# Nanobody variants against the flagellar biosynthesis protein FlgN

The target is the flagellar biosynthesis protein FlgN from Alteromonadaceae.

Target sequence: MSELIKAIKIQFDHLENLIQALDAELHLISTRDAEALINLLKNKEELLTNIQQQDDAISQVFNATSEQERTSDEVTALFEQAKKLVSECEYRTKINQTAVEQGQLRLEHLRTLLLESRAKESMTYDKSGKARGGKSGRGISA

Starting nanobody, numbered sequentially along the chain: DVQLQESGGGLVQAGGSLRLSCAASGSLSEFIRTGWWRQAPGKEREFVARIFLTDFIRLADSVKGRFTISIDSAENTLALQMNRLKPEDTAVYYCFATLYYAYWGQGTQVTVSS

Structure prediction before any mutation:
């Protein structure tokens, strides 16, 4: 197996791991598990560092490889697969960005409801399924 | 084969602004890195800014706070917003995109007069 093909396949493993991390990230954003999300983001940053380093390594091997091998059907197929994996990473990154933004909006809405509940001296059952307090604000705060 | 074409260069007074664009014949979302380098007369090519996987931006220290890099996915263009330009920013600016091999544009001249 040529050095170029070996180097590209290492990068495929990194990109596939990043896809898995991005899928896990979306789940953790959706369930609002902040501690697990922080730990995953550390792992994601390490993966991104590895991908950058491997891209540099592939570039060096590519520049030392004959033009015949660079343009071979095998290497061309690997480039097409790499384009797909990169696109999958970028797609998931945008989905996760949107999910974070929507989560922030829902958090702000919840904060507003809690402040209004204190002002009314009552607490209503929220969307999480918790029991309602049915009394006036004096019953809760007074 | 990917073709990159820069536009938006020109002559501007010090303190002014320019916005460079880079159009690509292929999808910019298929590249691990996209960005800008520049070359002043008689000098070697110098890094300016890049985006890694559409999310991770690095800027050269000499342009931090003045330059902003972005991708417009709908237009399939890479942009460099250059503010508070200085005469030392005078150079030919080159767009690049990399997936194991770097593709370069032809360059666009930016001239900043004092």
């Amino acid at each position: 197996m040529s050095e170029l093909i070996k180097a590209i396949k290492i990068q495929f493993d990194h990109l596939e791991n990043l896809i898995q991390a991005l899928d896990a990230e979306l789940h953790l954003i959706s369930t609002r598990d902040a501690e697990a999300l922080i730990n995953l983001l550390k792992n994601k940053e390490e993966l991104l560092t590895n991908i950058q380093q491997q891209d540099d390594a592939i570039s060096q091997v590519f520049n030392a490889t004959s033009e015949q091998e660079r343009t071979s059907d095998e290497v061309t197929a690997l480039f097409e697969q790499a384009k797909k994996l990169v696109s999958e990473c970028e797609y998931r990154t945008k989905i996760n960005q949107t999910a974070v933004e929507q989560g922030q909006l829902r958090l702000e809405h919840l904060r507003t409801l809690l402040l209004e509940s204190r002002a009314k001296e009552s607490m209503t059952y929220d969307k999480s399924g918790k029991a309602r307090g049915g009394k006036s604000g004096r019953g809760i705060s007074a | 084969d990917v073709q990159l074409q820069e536009s938006g260069g020109g002559l501007v007074q010090a303190g002014g602004s320019l916005r460079l664009s880079c159009a690509a014949s292929g999808s910019l979302s298929e590249f691990i890195r996209t960005g800008w380098w520049r070359q002043a007369p008689g000098k070697e090519r110098e890094f300016v800014a890049r985006i890694f996987l559409t999310d991770f931006i690095r800027l050269a220290d000499s342009v931090k706070g003045r330059f902003t890099i972005s991708i417009d996915s709908a237009e399939n263009t890479l942009a460099l917003q250059m503010n508070r330009l200085k005469p030392e920013d005078t150079a030919v600016y080159y767009c690049f995109a990399t997936l194991y091999y770097a593709y370069w544009g032809q360059g666009t001249q930016v001239t900043v007069s004092s």

All structures here are predicted, and every binding outcome is computed from their interfaces rather than measured.

## F52L

Binder F52, in CDR2, lies against target L48, I51 and Q52. With leucine, predicted affinity rises, and this variant becomes the template. L52 keeps only the L48 contact, but binder L53 now meets target V86, and binder T98 hydrogen-bonds to target D55. The smaller side chain may let the loops settle more closely.

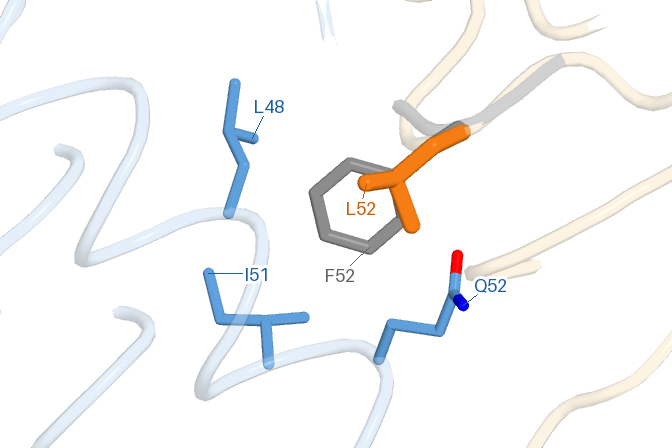
F52L beside target L48, I51 and Q52, with the old side chain in gray (overlaid on the new pose), the new one in orange and target residues in blue. Dashes in these pictures mark polar contacts in a single prediction; the text follows the consensus of the predictions, so the two can differ.

## I32A

In CDR1, I32 contacts target Q11, I51, D55 and V86. Alanine ranks far lower, and no reliable binding mode emerges. A methyl group probably cannot fill the partly hydrophobic space that isoleucine occupies.

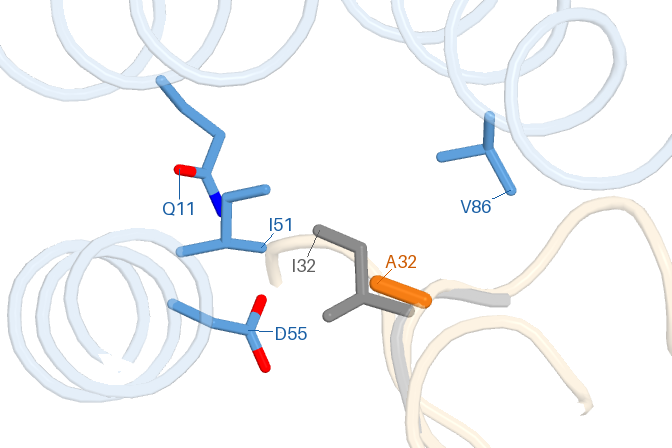
I32A with target Q11, I51, D55 and V86.

## T54A

T54 in CDR2 rests against target E90. The edit is predicted to be neutral, so threonine stays. The binder repositions, yet alanine still touches E90, suggesting that the hydroxyl contributes little.

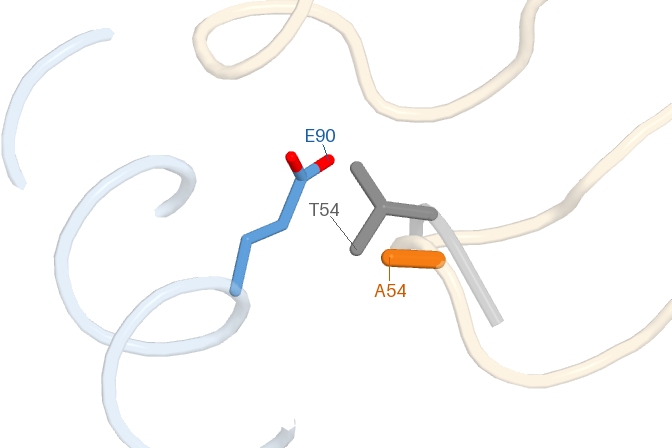
T54A near target E90, with the old binder overlaid on the new pose.

## I57P

I57, also in CDR2, has no consistent contact with the target. Computed binding is essentially unchanged with proline, which is not adopted. P57 likewise finds no lasting partner, as expected outside the interface.

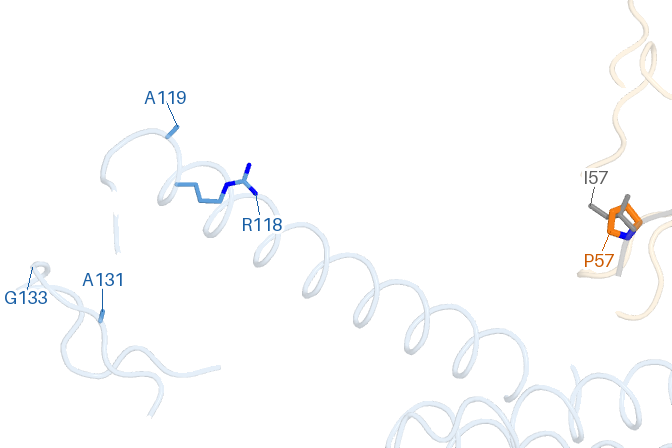
I57P with target R118, A119, A131 and G133.

## E30D/Y100G

E30 in CDR1 touches target K83. Y100 in CDR3 lies against target I8, I58, F79 and A82, while its backbone hydrogen-bonds to target D55 and S59. Predicted binding is much stronger, and both edits enter the template.

In the adjusted pose, D30 still touches K83. G100 gives up the ring's contacts but keeps the hydrogen bond to target D55 and bonds backbone to backbone with S59. Glycine may let the loop approach the helix more closely, although the gain cannot be assigned to either edit alone.

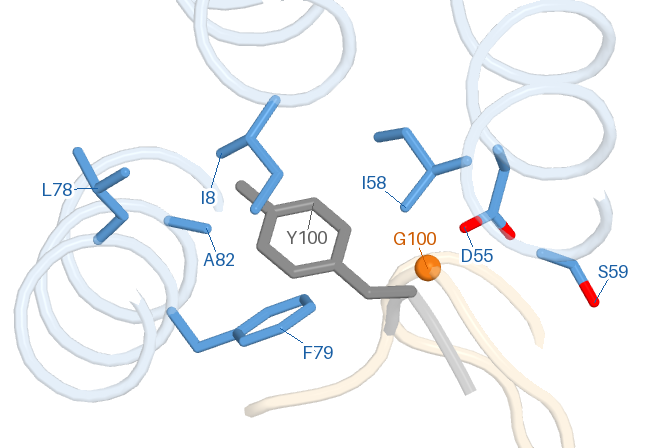
Y100G with target I8, D55, I58, S59, L78, F79 and A82.

## F31G/Y101I

F31 in CDR1 only grazes target V86 and E90, while Y101 in CDR3 contacts target F62 and F79. Computed binding goes down, and the pair is set aside. The binder moves, G31 remains peripheral, and I101 keeps F62 but loses F79. Binder R33 also stops packing against target D55. These losses may explain the decline, though a more flexible CDR1 could contribute.

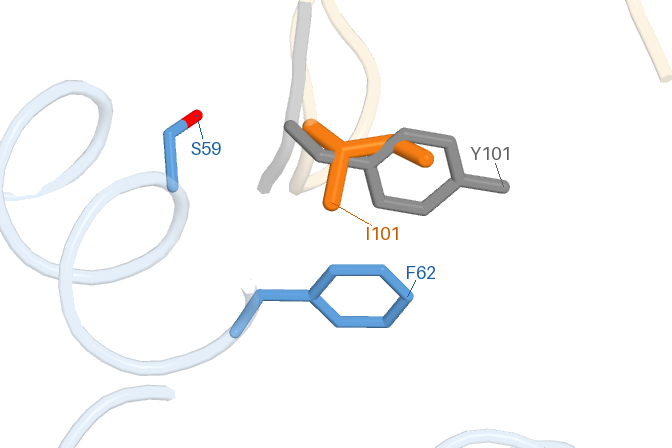
Y101I near target S59 and F62, with the old binder overlaid on the new pose.

## S29D

S29 in CDR1 brushes target V86, S87 and E90. The aspartate variant ranks about level with the template and is not retained. The binder sits differently, with D29 near the like-charged E90. Any repulsion seems mild, perhaps because this edge is open to solvent.

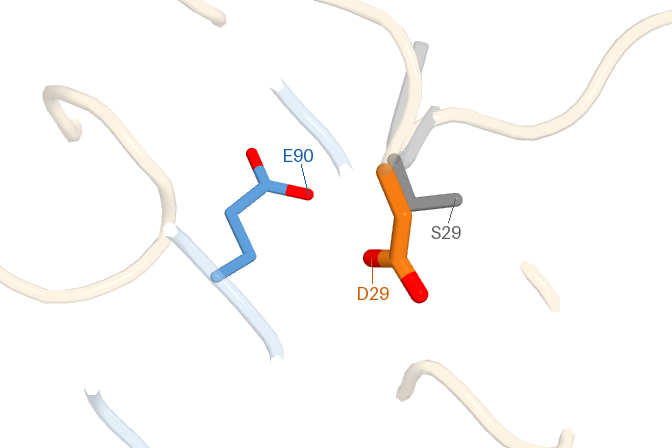
S29D beside target E90.

## L99K

L99 in CDR3 sits against target F79 and K83. With lysine, predicted affinity falls sharply. In the altered pose, K99 only skims F79 and binder I32 loses target I51, despite a new salt bridge between binder D30 and target K83. A positive charge is probably a poor substitute for hydrophobic packing beside a phenylalanine and another lysine.

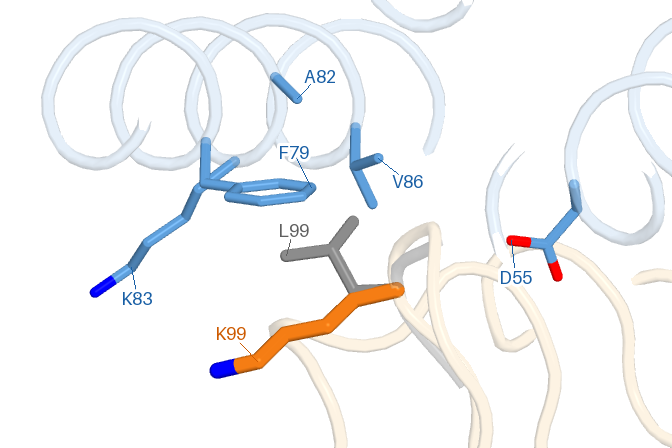
L99K with target D55, F79, A82, K83 and V86.

## L99V

The same leucine, spanning target F79 and K83, is next replaced by valine. This edit is predicted to be deleterious, though less severely, and leucine stays. The binder shifts, and V99 touches target A82 and K83 but not F79. Valine preserves the nonpolar character but apparently lacks the reach.

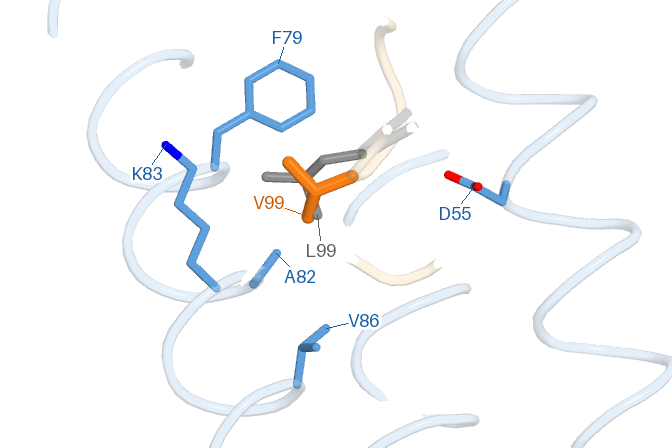
L99V with target D55, F79, A82, K83 and V86.

## G100K

Binder G100 hydrogen-bonds through its backbone to target D55 and S59. Computed binding drops steeply with lysine, and the complex can no longer be modelled with confidence. A long, charged side chain probably suits neither the close backbone approach nor the hydrophobic patch that tyrosine once covered.

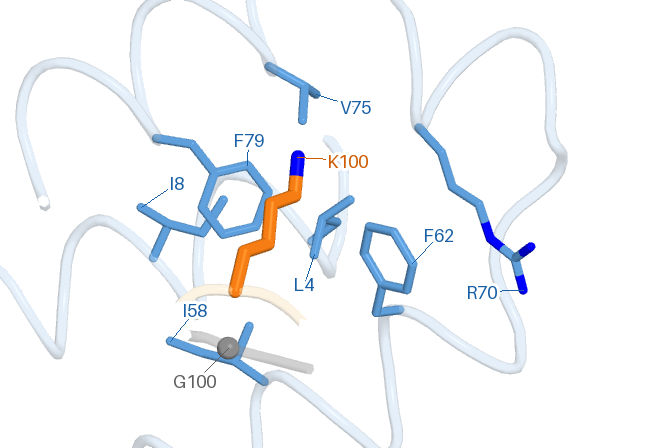
G100K overlaid on the earlier pose, with target L4, I8, I58, F62, R70, V75 and F79.

## Y101P

Binder Y101 lies against target F62 and F79. The proline variant ranks higher and becomes the template. P101 retains both aromatic partners as the binder readjusts, although G100 loses its backbone bond to target S59. Proline plausibly offers a compact nonpolar surface while stiffening the loop beside a flexible glycine.

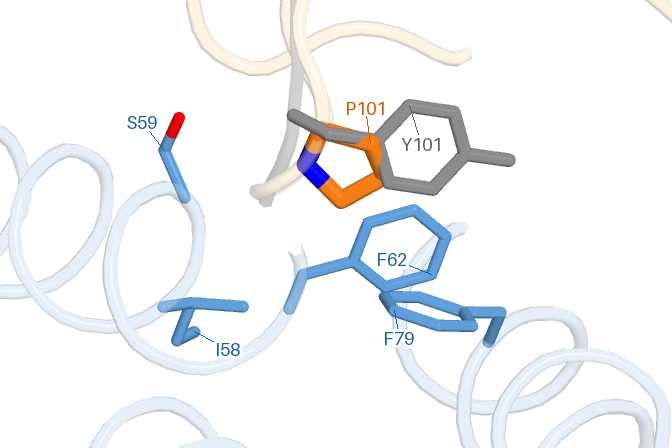
Y101P with target I58, S59, F62 and F79.

## R33Y

R33 in CDR1 contacts target Q52 and D55 and forms salt bridges with target D55 and D56. Predicted binding is weaker with tyrosine, so arginine stays. Y33 still touches Q52 and hydrogen-bonds to D56, and binder G100 regains a hydrogen bond to target S59. These neutral interactions apparently cannot replace the charge pairing.

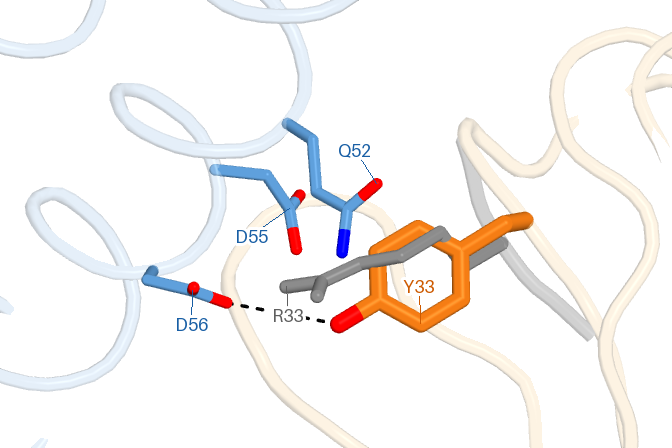
R33Y with target Q52, D55 and D56.

## I32R/P101V

Binder I32 contacts target I51, D55 and V86, and binder P101 contacts target F62 and F79. Together the edits are predicted to be strongly deleterious, leaving no trustworthy model of the complex. Arginine brings bulk and charge to a site already sensitive to losing isoleucine, while valine removes proline's constraint. Either or both could be responsible.

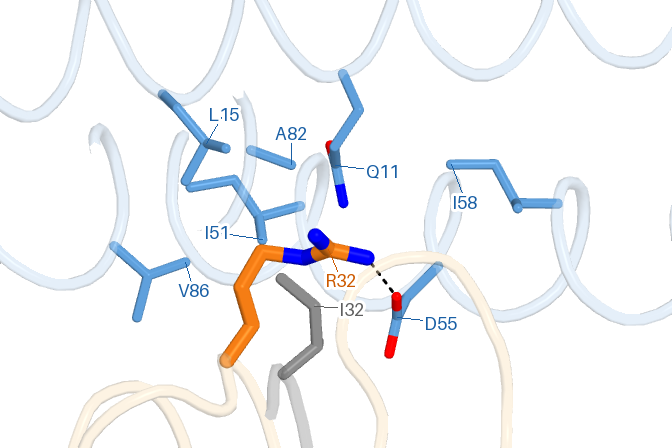
I32R with target Q11, L15, I51, D55, I58, A82 and V86.

## G100Q

In this template, G100 has a backbone hydrogen bond to target D55. Glutamine ranks far lower. Q100 reaches target I58 and F79, but the backbone bond disappears. Binder I32 trades target I51 for Q11, R33 loses its packing against target D55, and L99 loses target F79. The polar side chain seems to disturb neighbouring contacts while matching the hydrophobic patch poorly.

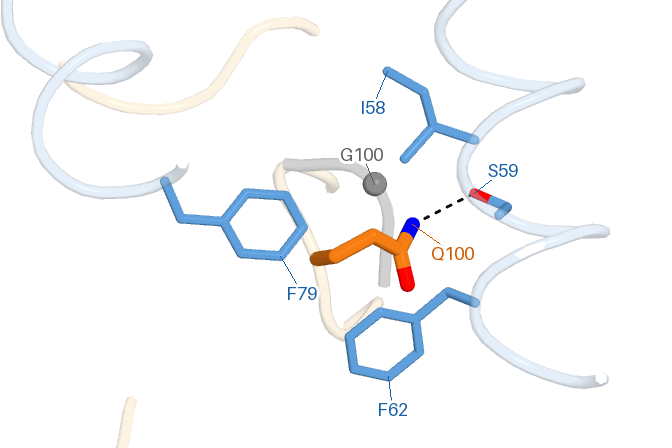
G100Q near target I58, S59, F62 and F79, with the old binder overlaid on the new pose.

## R33N/D55I

Binder R33 touches target Q52 and pairs with target D55 and D56, while the binder's own D55, in CDR2, touches target T93. Predicted affinity falls, and neither edit is kept. N33 hydrogen-bonds to target Q52 and D55, and I55 still meets T93. Binder I32 and R50 gain packing against target Q11 and Q52, respectively. The lost salt bridges are the likeliest cause, consistent with R33Y, but an effect of D55I cannot be excluded.

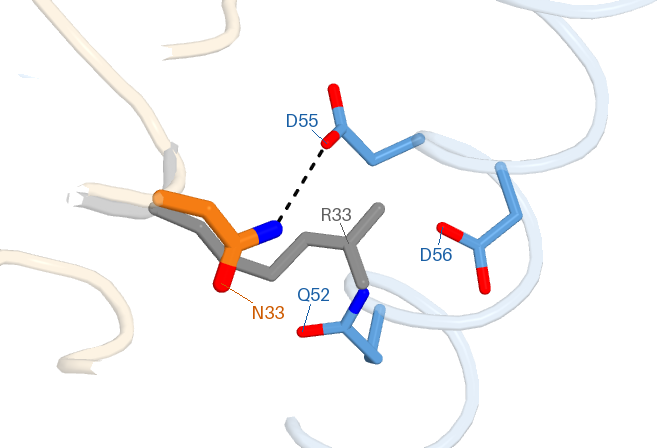
R33N with target Q52, D55 and D56.

## P101G

Binder P101 rests against target F62 and F79. With glycine, computed binding goes down substantially. G101 makes only glancing contact with either ring. The edit removes nonpolar surface and places two glycines in succession, probably loosening CDR3.

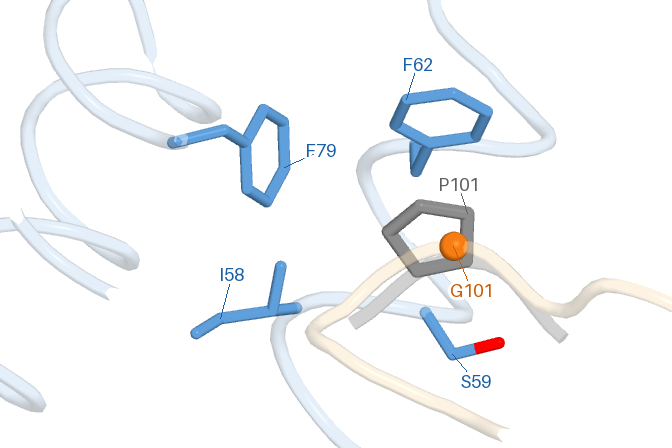
P101G with target I58, S59, F62 and F79.

## L52Q

Binder L52 contacts target L48. Predicted affinity holds about steady with glutamine, and the template keeps leucine. The new amide hydrogen-bonds to the backbone of L48, and binder I32 picks up target Q11. A polar bond may offset the lost packing, suggesting that size matters more here than hydrophobicity.

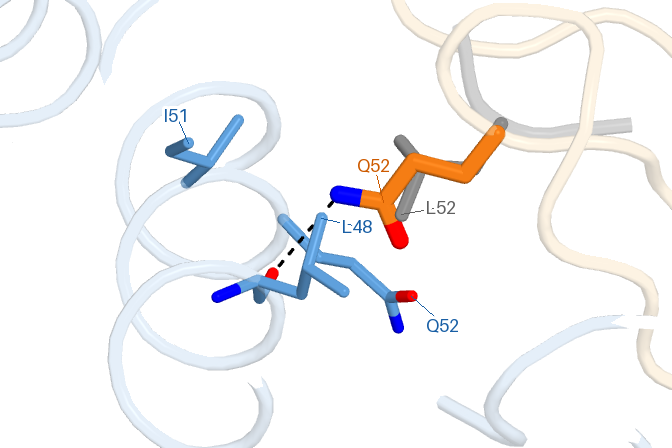
L52Q with target L48, I51 and Q52.

## What FlgN asks of a binder

The best design carries E30D/F52L/Y100G/Y101P. It ranks far higher than the starting nanobody, and its interface is predicted with confidence.

Final sequence: DVQLQESGGGLVQAGGSLRLSCAASGSLSDFIRTGWWRQAPGKEREFVARILLTDFIRLADSVKGRFTISIDSAENTLALQMNRLKPEDTAVYYCFATLGPAYWGQGTQVTVSS

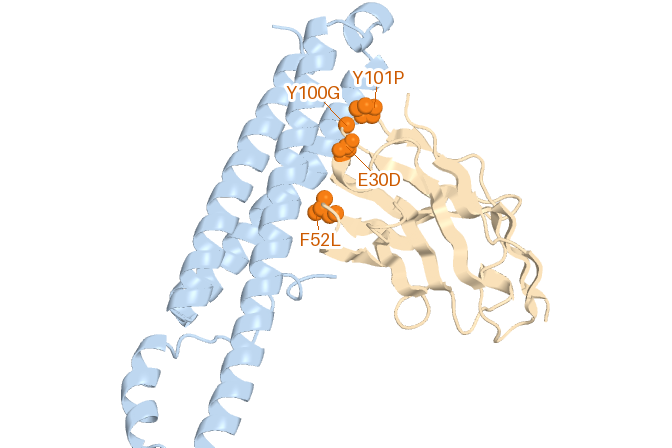
The final complex, with the target in pale blue, the binder in pale orange and side chains that differ from the start as orange spheres.

The predictions favor an interface carried by CDR1 and CDR3. In CDR1, they favor isoleucine at binder position 32, against target I51 and V86, and a positive arginine at 33, against target D55 and D56. In CDR3, they favor leucine at 99, long enough to reach target F79, glycine at 100, with its backbone bonded to target D55, and proline at 101, against target F62 and F79.

Elsewhere the models are more permissive. Binder position 52 prefers a medium-sized side chain to phenylalanine, with leucine and glutamine comparable. Positions 29, 54 and 57 tolerate the edits tried, and aspartate at 30 is supported only together with G100. The changes to avoid are those predicted to weaken the central contacts: truncating I32, removing the charge at 33, shortening or charging L99, placing long polar side chains at 100, and stripping the side chain from 101.